The starting design is an 80-residue minibinder that lays its second and third helices, and the long loop between them, against bacterial small ribosomal subunit protein bS6. The third helix covers the target's sheet, while the binder's loop follows a neighbouring target loop. Structures and binding outcomes alike are predictions from a modelled interface, not measurements.

Target sequence: MTKYEGMLIARQDLGQSQVNDIVASLSEAIKKEGGEVVSVDNWGLKNLAYRIKKNRKGYYVVLNISAPANAIFEYERLARLNEDIIRFMTVKVEEFSSKKEEKAAEEQA

Starting design: GEEEEAEEAMRLLSRLSPEEFEAVVRRVAEESDSDTPIIAIPLSSSSDPEYAYYARRVRRIWLLGMSKEELLRLARAANQ

Co-folded model of the target and the binder:
């Protein structure tokens, strides 16, 4: 299974429960294609460095995905069609980022 | 070549603090008058205790996913 980190940004008009529903729907699509969403990191509504599609804020969600390529293709297809997702990016990685490891490395630096 | 320059750009941009990277992205965004790719990064905030973690993670995803042309553009902005 290939590892991917996905980021999606949802429009500011949504509630957190609506964002959670979007993520759940995408996760089900990945599962249906033989993949697994290993973890979901829900950062919440954040101010953007600059405006995107008239949004000054956006909900950030980062997903760690272990899946075959066809599951990623389906995930991205659905994300592209979803008008509530203002931006997304999926990248292949060798290792997932760890919140605890990143915080530990930051504090030691 | 361009591939070597892109690798150097990746290393340069990866070494920036989250605040420094934000400044570079804002500079490129302010210079853009066109439909060039929108770089979606969070605004720095002194009140967000987890900003550095998320900013680094978002940066990693962007740098791995953007084109070599975009990487070089950011690196040039970082060097002034």
């Amino acid at each position: 299974m290939t590892k991917y980190e996905g980021m999606l940004i949802a429009r500011q008009d949504l509630g957190q429960s609506q964002v959670n529903d979007i993520v759940a729907s995408l996760s089900e699509a990945i599962k249906k294609e033989g993949g697994e969403v290993v973890s979901v990191d829900n950062w919440g509504l954040k101010n953007l460095a600059y405006r995107i599609k008239k949004n000054r804020k956006g909900y950030y969600v980062v997903l760690n995905i272990s899946a075959p390529a066809n599951a990623i293709f389906e995930y991205e297809r659905l994300a592209r069609l979803n008008e509530d997702i203002i931006r997304f990016m999926t990248v292949k990685v060798e290792e997932f980022s760890s919140k605890k490891e990143e915080k530990a490395a930051e504090e030691q630096a | 070549g361009e591939e070597e320059e892109a690798e150097e750009a990746m290393r340069l941009l990866s070494r920036l603090s989250p605040e420094e990277f934000e400044a570079v992205v804002r500079r490129v965004a302010e210079e853009s008058d066109s439909d060039t790719p929108i770089i979606a990064i969070p605004l720095s905030s002194s009140s967000d205790p987890e900003y550095a973690y998320y900013a680094r993670r978002v940066r990693r995803i962007w740098l791995l996913g953007m084109s070599k042309e975009e990487l070089l553009r950011l690196a040039r902005a970082a060097n002034q």

The first variant carries Ala40Pro, at a binder loop residue whose backbone hydrogen-bonds to target Tyr60. Should this change be adopted, the target is predicted to be held far more tightly. Proline keeps the bond and adds packing on target Ile9, and its ring may also stiffen the loop in a suitable shape. This becomes the working design.

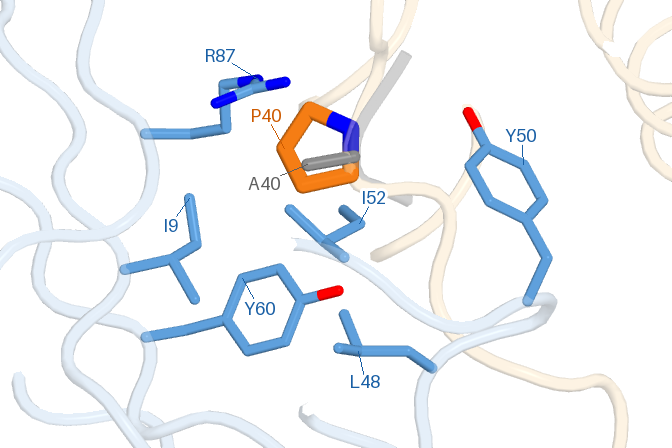
Ala40Pro near target Ile9 and Tyr60, with the old side chain gray, the new one orange and target residues blue. These views use one predicted model apiece and draw its polar contacts as dashes; a bond that most other predictions lack is treated as absent in the text.

In Val25Ser+Leu43Phe+Met66Ile, the original valine rests on target Tyr50, the leucine on Asn47 and Ala49, and the methionine grazes Met89. With these changes, modelled binding drops. Serine scarcely reaches Tyr50, and phenylalanine moves to target Lys46 and Tyr60, losing a backbone bond to Asn47. No single change can be blamed.

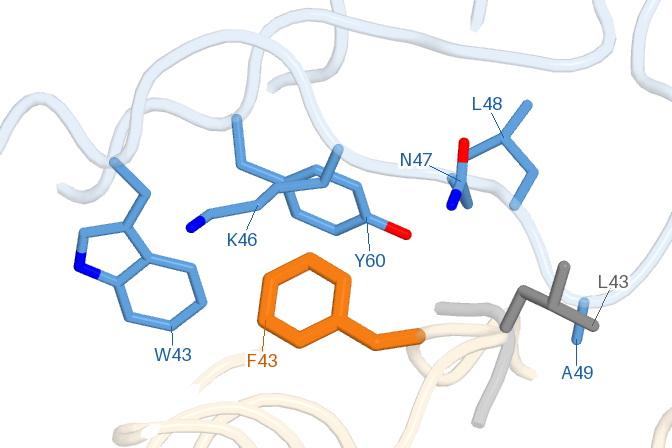
Leu43Phe near target Lys46, Asn47, Ala49 and Tyr60.

Trp62Leu replaces a third-helix residue spanning target Met7, Ile9, Phe88 and Met89. Modelling suggests that the binder loses affinity. Leucine reaches only Met89, so this nonpolar patch probably needs the breadth of the indole ring.

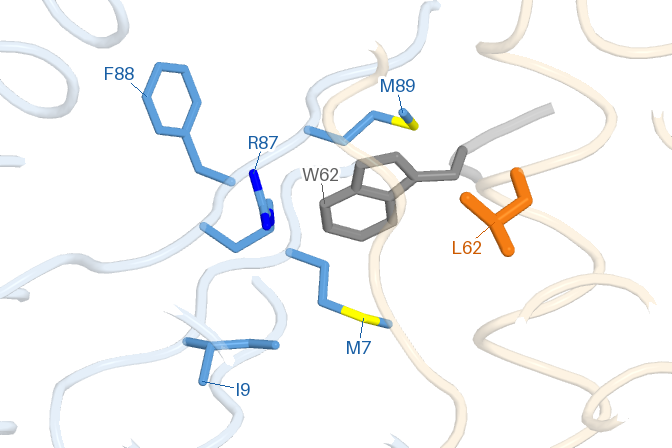
Trp62Leu with target Met7, Ile9, Phe88 and Met89.

One helical turn along, Gly65Val alters a residue that just brushes target Met89 and Val91. Predicted binding trails that of the working design by a wide margin. Valine packs against both, but binder Trp62 loses target Ile9. A branched side chain may crowd a spot where the helix needs to lie close.

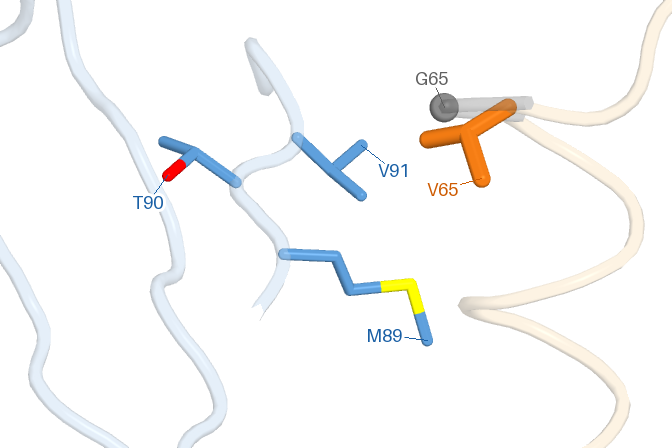
Gly65Val opposite target Met89, Thr90 and Val91.

Pro49Phe+Trp62Tyr+Gly65Trp changes both of those positions over target Met89, plus a loop proline with no stable partner. The combination renders the binder far less potent at binding in the model. Phenylalanine stays free, tyrosine retains only Met89, and the new tryptophan lies on target Met89 and Val91. The binder shifts and its second helix loses contacts with target Ala49 and Tyr50, consistent with crowding at position 65, though that effect is not isolated.

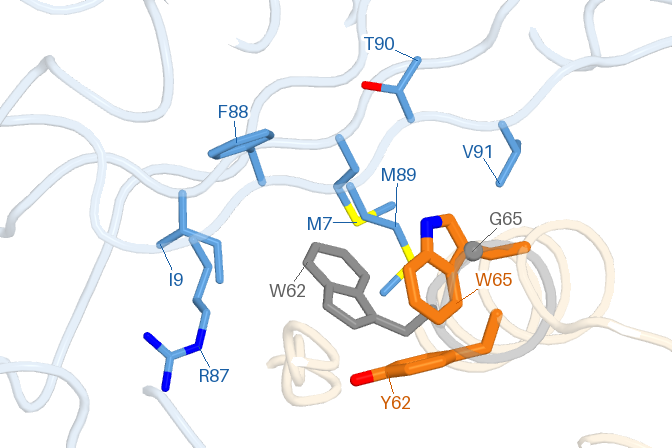
Trp62Tyr+Gly65Trp around target Met7, Met89 and Val91.

Of the residues replaced in Leu12Glu+Ala23Glu+Val58Thr, only the valine consistently touches the target, at Met7, Trp43 and Tyr60. With this set in place, the target is expected to be held about equally tightly. Threonine keeps only Met7, although its similar shape may make it an adequate substitute. The changes are not carried forward.

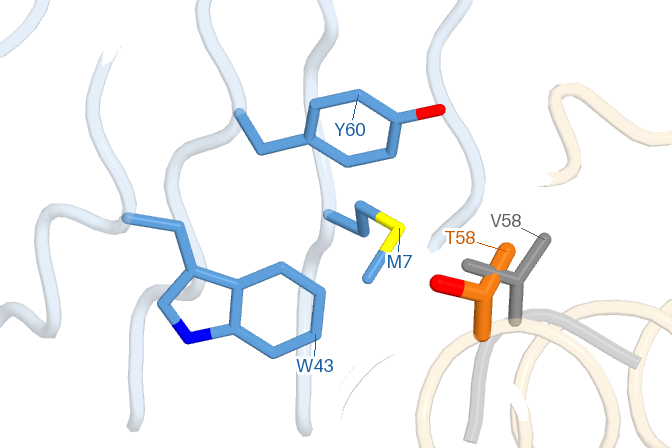
Val58Thr among target Met7, Trp43 and Tyr60.

Arg26Glu reverses the charge of a second-helix residue that hydrogen-bonds to the backbone of target Ala49 and leans on Tyr50. Binding falls, according to the model. Glutamate makes only glancing contact with Ala49, probably because it is shorter and cannot donate the hydrogen bond.

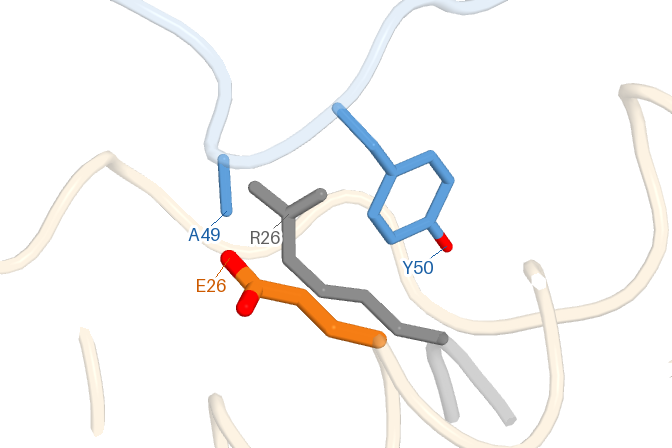
Arg26Glu beside target Ala49 and Tyr50.

Ser34Asp+Leu64Arg+Ala77Val replaces a third-helix leucine lying on target Val91 and two residues without lasting contacts. Modelling suggests that the binder gains affinity. Arginine still lies on Val91, presumably through its aliphatic stem, and the other two remain free. Elsewhere, binder Glu50 gains a salt bridge to target Lys103, and binder Ile61 packs against Val91. The gain cannot be assigned to one change, and all three enter the working design.

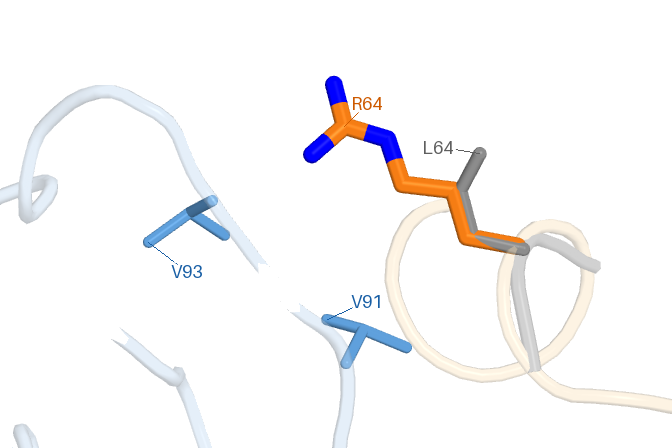
Leu64Arg near target Val91 and Val93.

Arg56Lys alters a third-helix residue at the fringe of target Glu106. Computed binding resembles that of the working design, which stays as it is. Lysine keeps both the positive charge and the marginal contact, which likely explains the tolerance.

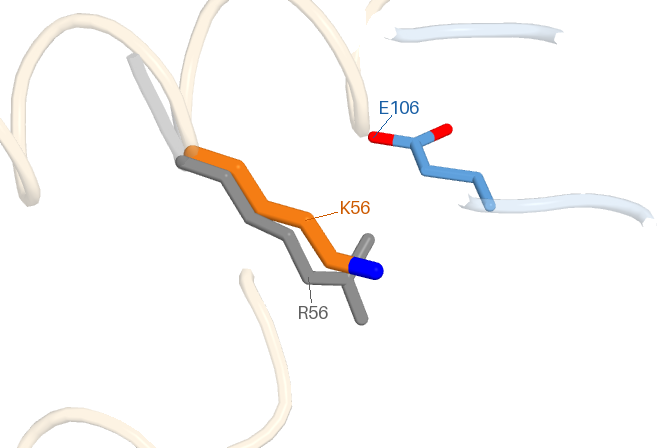
Arg56Lys with target Glu106.

Ile39Pro changes a loop residue whose backbone hydrogen-bonds to target Tyr50. It makes the binder more potent in predicted binding. The bond persists, and binder Asp34 now reaches target Lys53 and Arg87, although a few packing contacts lapse elsewhere. Consecutive prolines may hold the loop nearer its bound shape. The working design takes up this change.

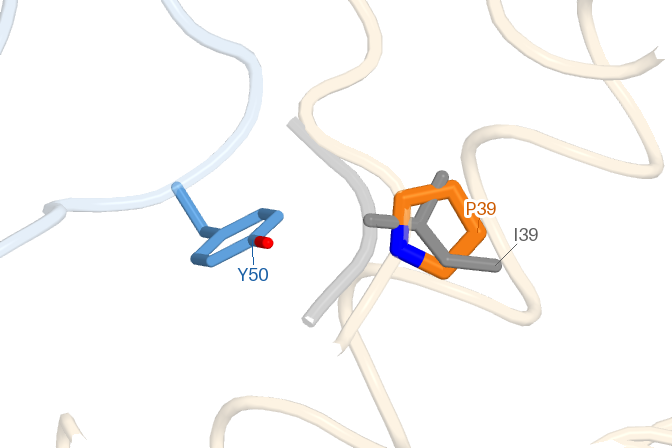
Ile39Pro beside target Tyr50.

Asp48Gly replaces a loop aspartate that forms a salt bridge with target Lys46. Should glycine be adopted, the predicted hold on the target stays about the same. Glycine has no stable contact, but binder Ser46 gains a hydrogen bond to target Asn47, perhaps compensating. Aspartate is retained.

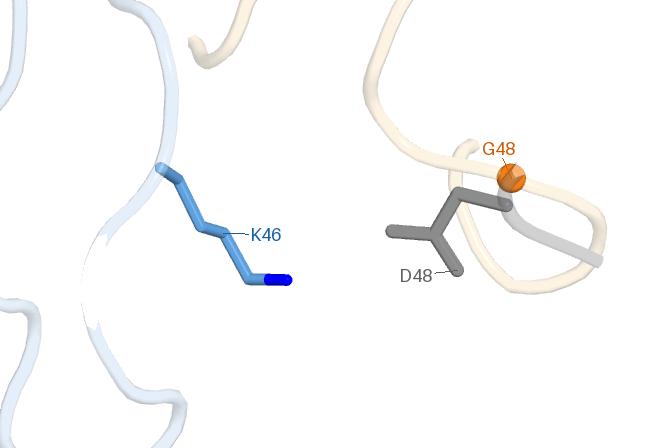
Asp48Gly near target Lys46.

Tyr53Met exchanges a third-helix ring that touches target Trp43, Lys99, Glu102 and Lys103. Modelled binding holds steady. Methionine keeps Lys99 and Glu102, suggesting that partial coverage of this target helix suffices. The working design keeps tyrosine.

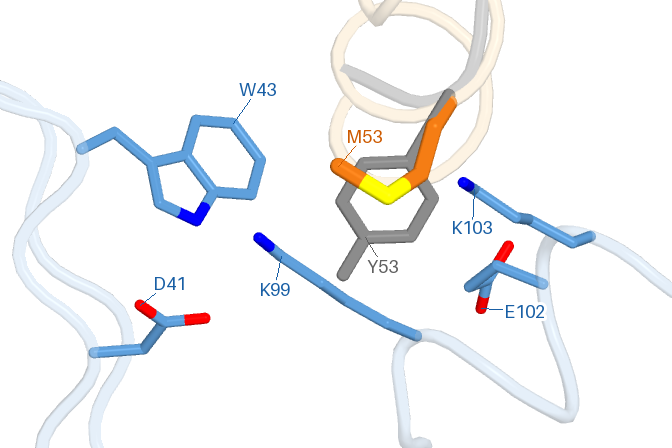
Tyr53Met with target Trp43, Lys99, Glu102 and Lys103.

Ile61Trp changes a third-helix residue seated on target Met7, Met89 and Val91. Modelling suggests a large loss of affinity. Tryptophan keeps those partners, adds target Gly6 and hydrogen-bonds to Glu5, so the contacts alone do not explain the result. Its ring may be too bulky to fit between helix and sheet without strain.

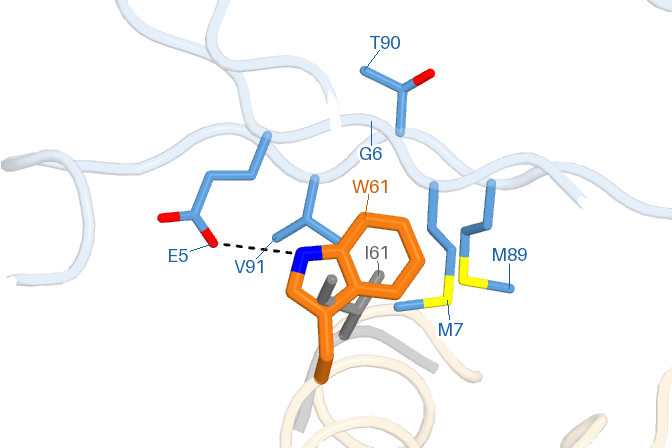
Ile61Trp among target Glu5, Gly6, Met7, Met89 and Val91.

In Asp33Gly+Ile38Leu+Ala52Glu, only the loop isoleucine starts in steady contact, resting on target Tyr50 and bonding through its backbone to Tyr50 and Arg87. Predicted binding is close to that of the working design, and the set is left aside. Leucine loses the packing but keeps both bonds, which may matter more; the other two residues remain unengaged.

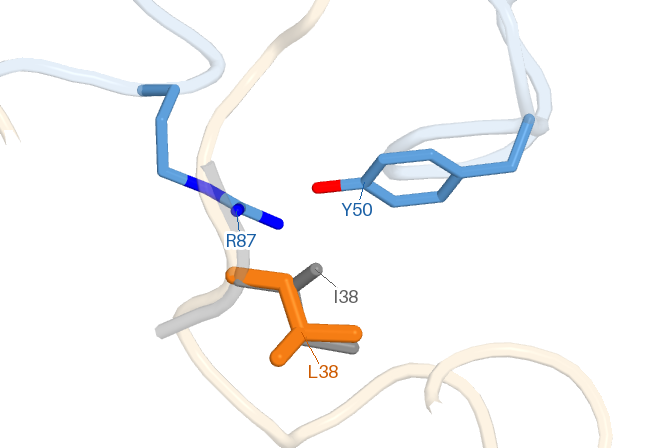
Ile38Leu with target Tyr50 and Arg87.

Asp48Tyr returns to the aspartate paired with target Lys46. It leaves the binder neither more nor less potent in computed binding, and is not kept. Tyrosine lies against target Lys46 and Asn47 and hydrogen-bonds to the latter's backbone. As with glycine, the salt bridge appears replaceable.

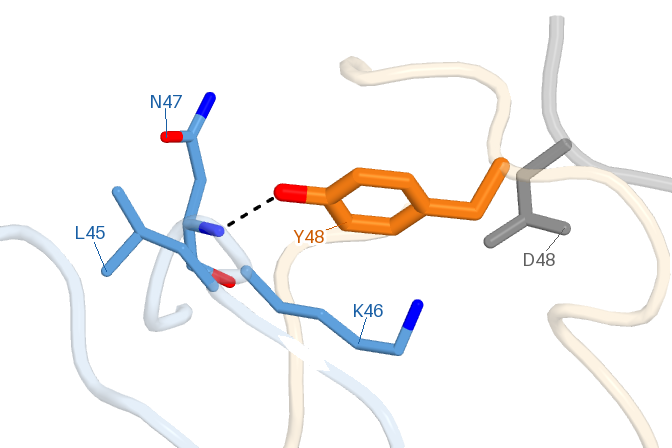
Asp48Tyr beside target Lys46 and Asn47.

Thr36Ser+Leu43Phe+Tyr53Leu replaces a threonine whose backbone bonds to target Arg87, the leucine on target Asn47 and Ala49, and the tyrosine against the target's Trp43 and nearby helix. With all three, the target is expected to be held about as tightly, and the working design stands. Serine and phenylalanine preserve their predecessors' contacts, while leucine keeps target Glu102 and Lys103. Phenylalanine can therefore fit at position 43, so the earlier predicted drop may reflect its companion changes or a different loop context.

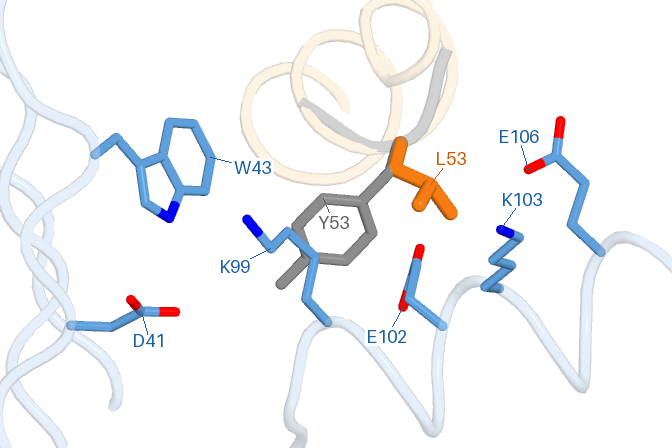
Tyr53Leu near target Trp43, Lys99, Glu102 and Lys103.

The best design overall carries Ser34Asp+Ile39Pro+Ala40Pro+Leu64Arg+Ala77Val. Its interface is confidently modelled, and it is predicted to bind far better than the starting design.

Final design: GEEEEAEEAMRLLSRLSPEEFEAVVRRVAEESDDDTPIPPIPLSSSSDPEYAYYARRVRRIWLRGMSKEELLRLARVANQ

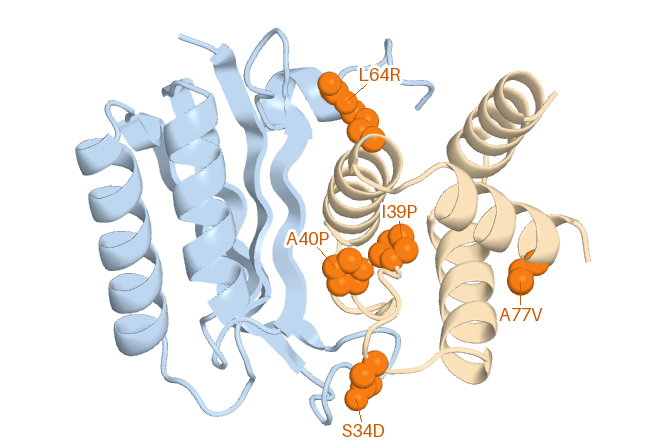
The final complex, with the target pale blue, the binder pale orange and side chains that differ from the start as orange spheres.

Against this target, the predictions favor a binder loop that offers backbone hydrogen bonds to target Asn47, Ala49, Tyr50, Tyr60 and Arg87, with prolines at binder positions 39 and 40. Beside it, binder position 26 does better with arginine, which bonds to the target backbone, than with glutamate. Over the target's nonpolar patch of Met7, Met89 and Val91, they favor closely matched sizes on the binder: a medium aliphatic residue at 61, broad tryptophan at 62 and glycine at 65. Binder positions 48, 53 and 56 are more forgiving. The changes to avoid are added bulk at 61 or 65, even when it creates contacts, and a smaller side chain at 62.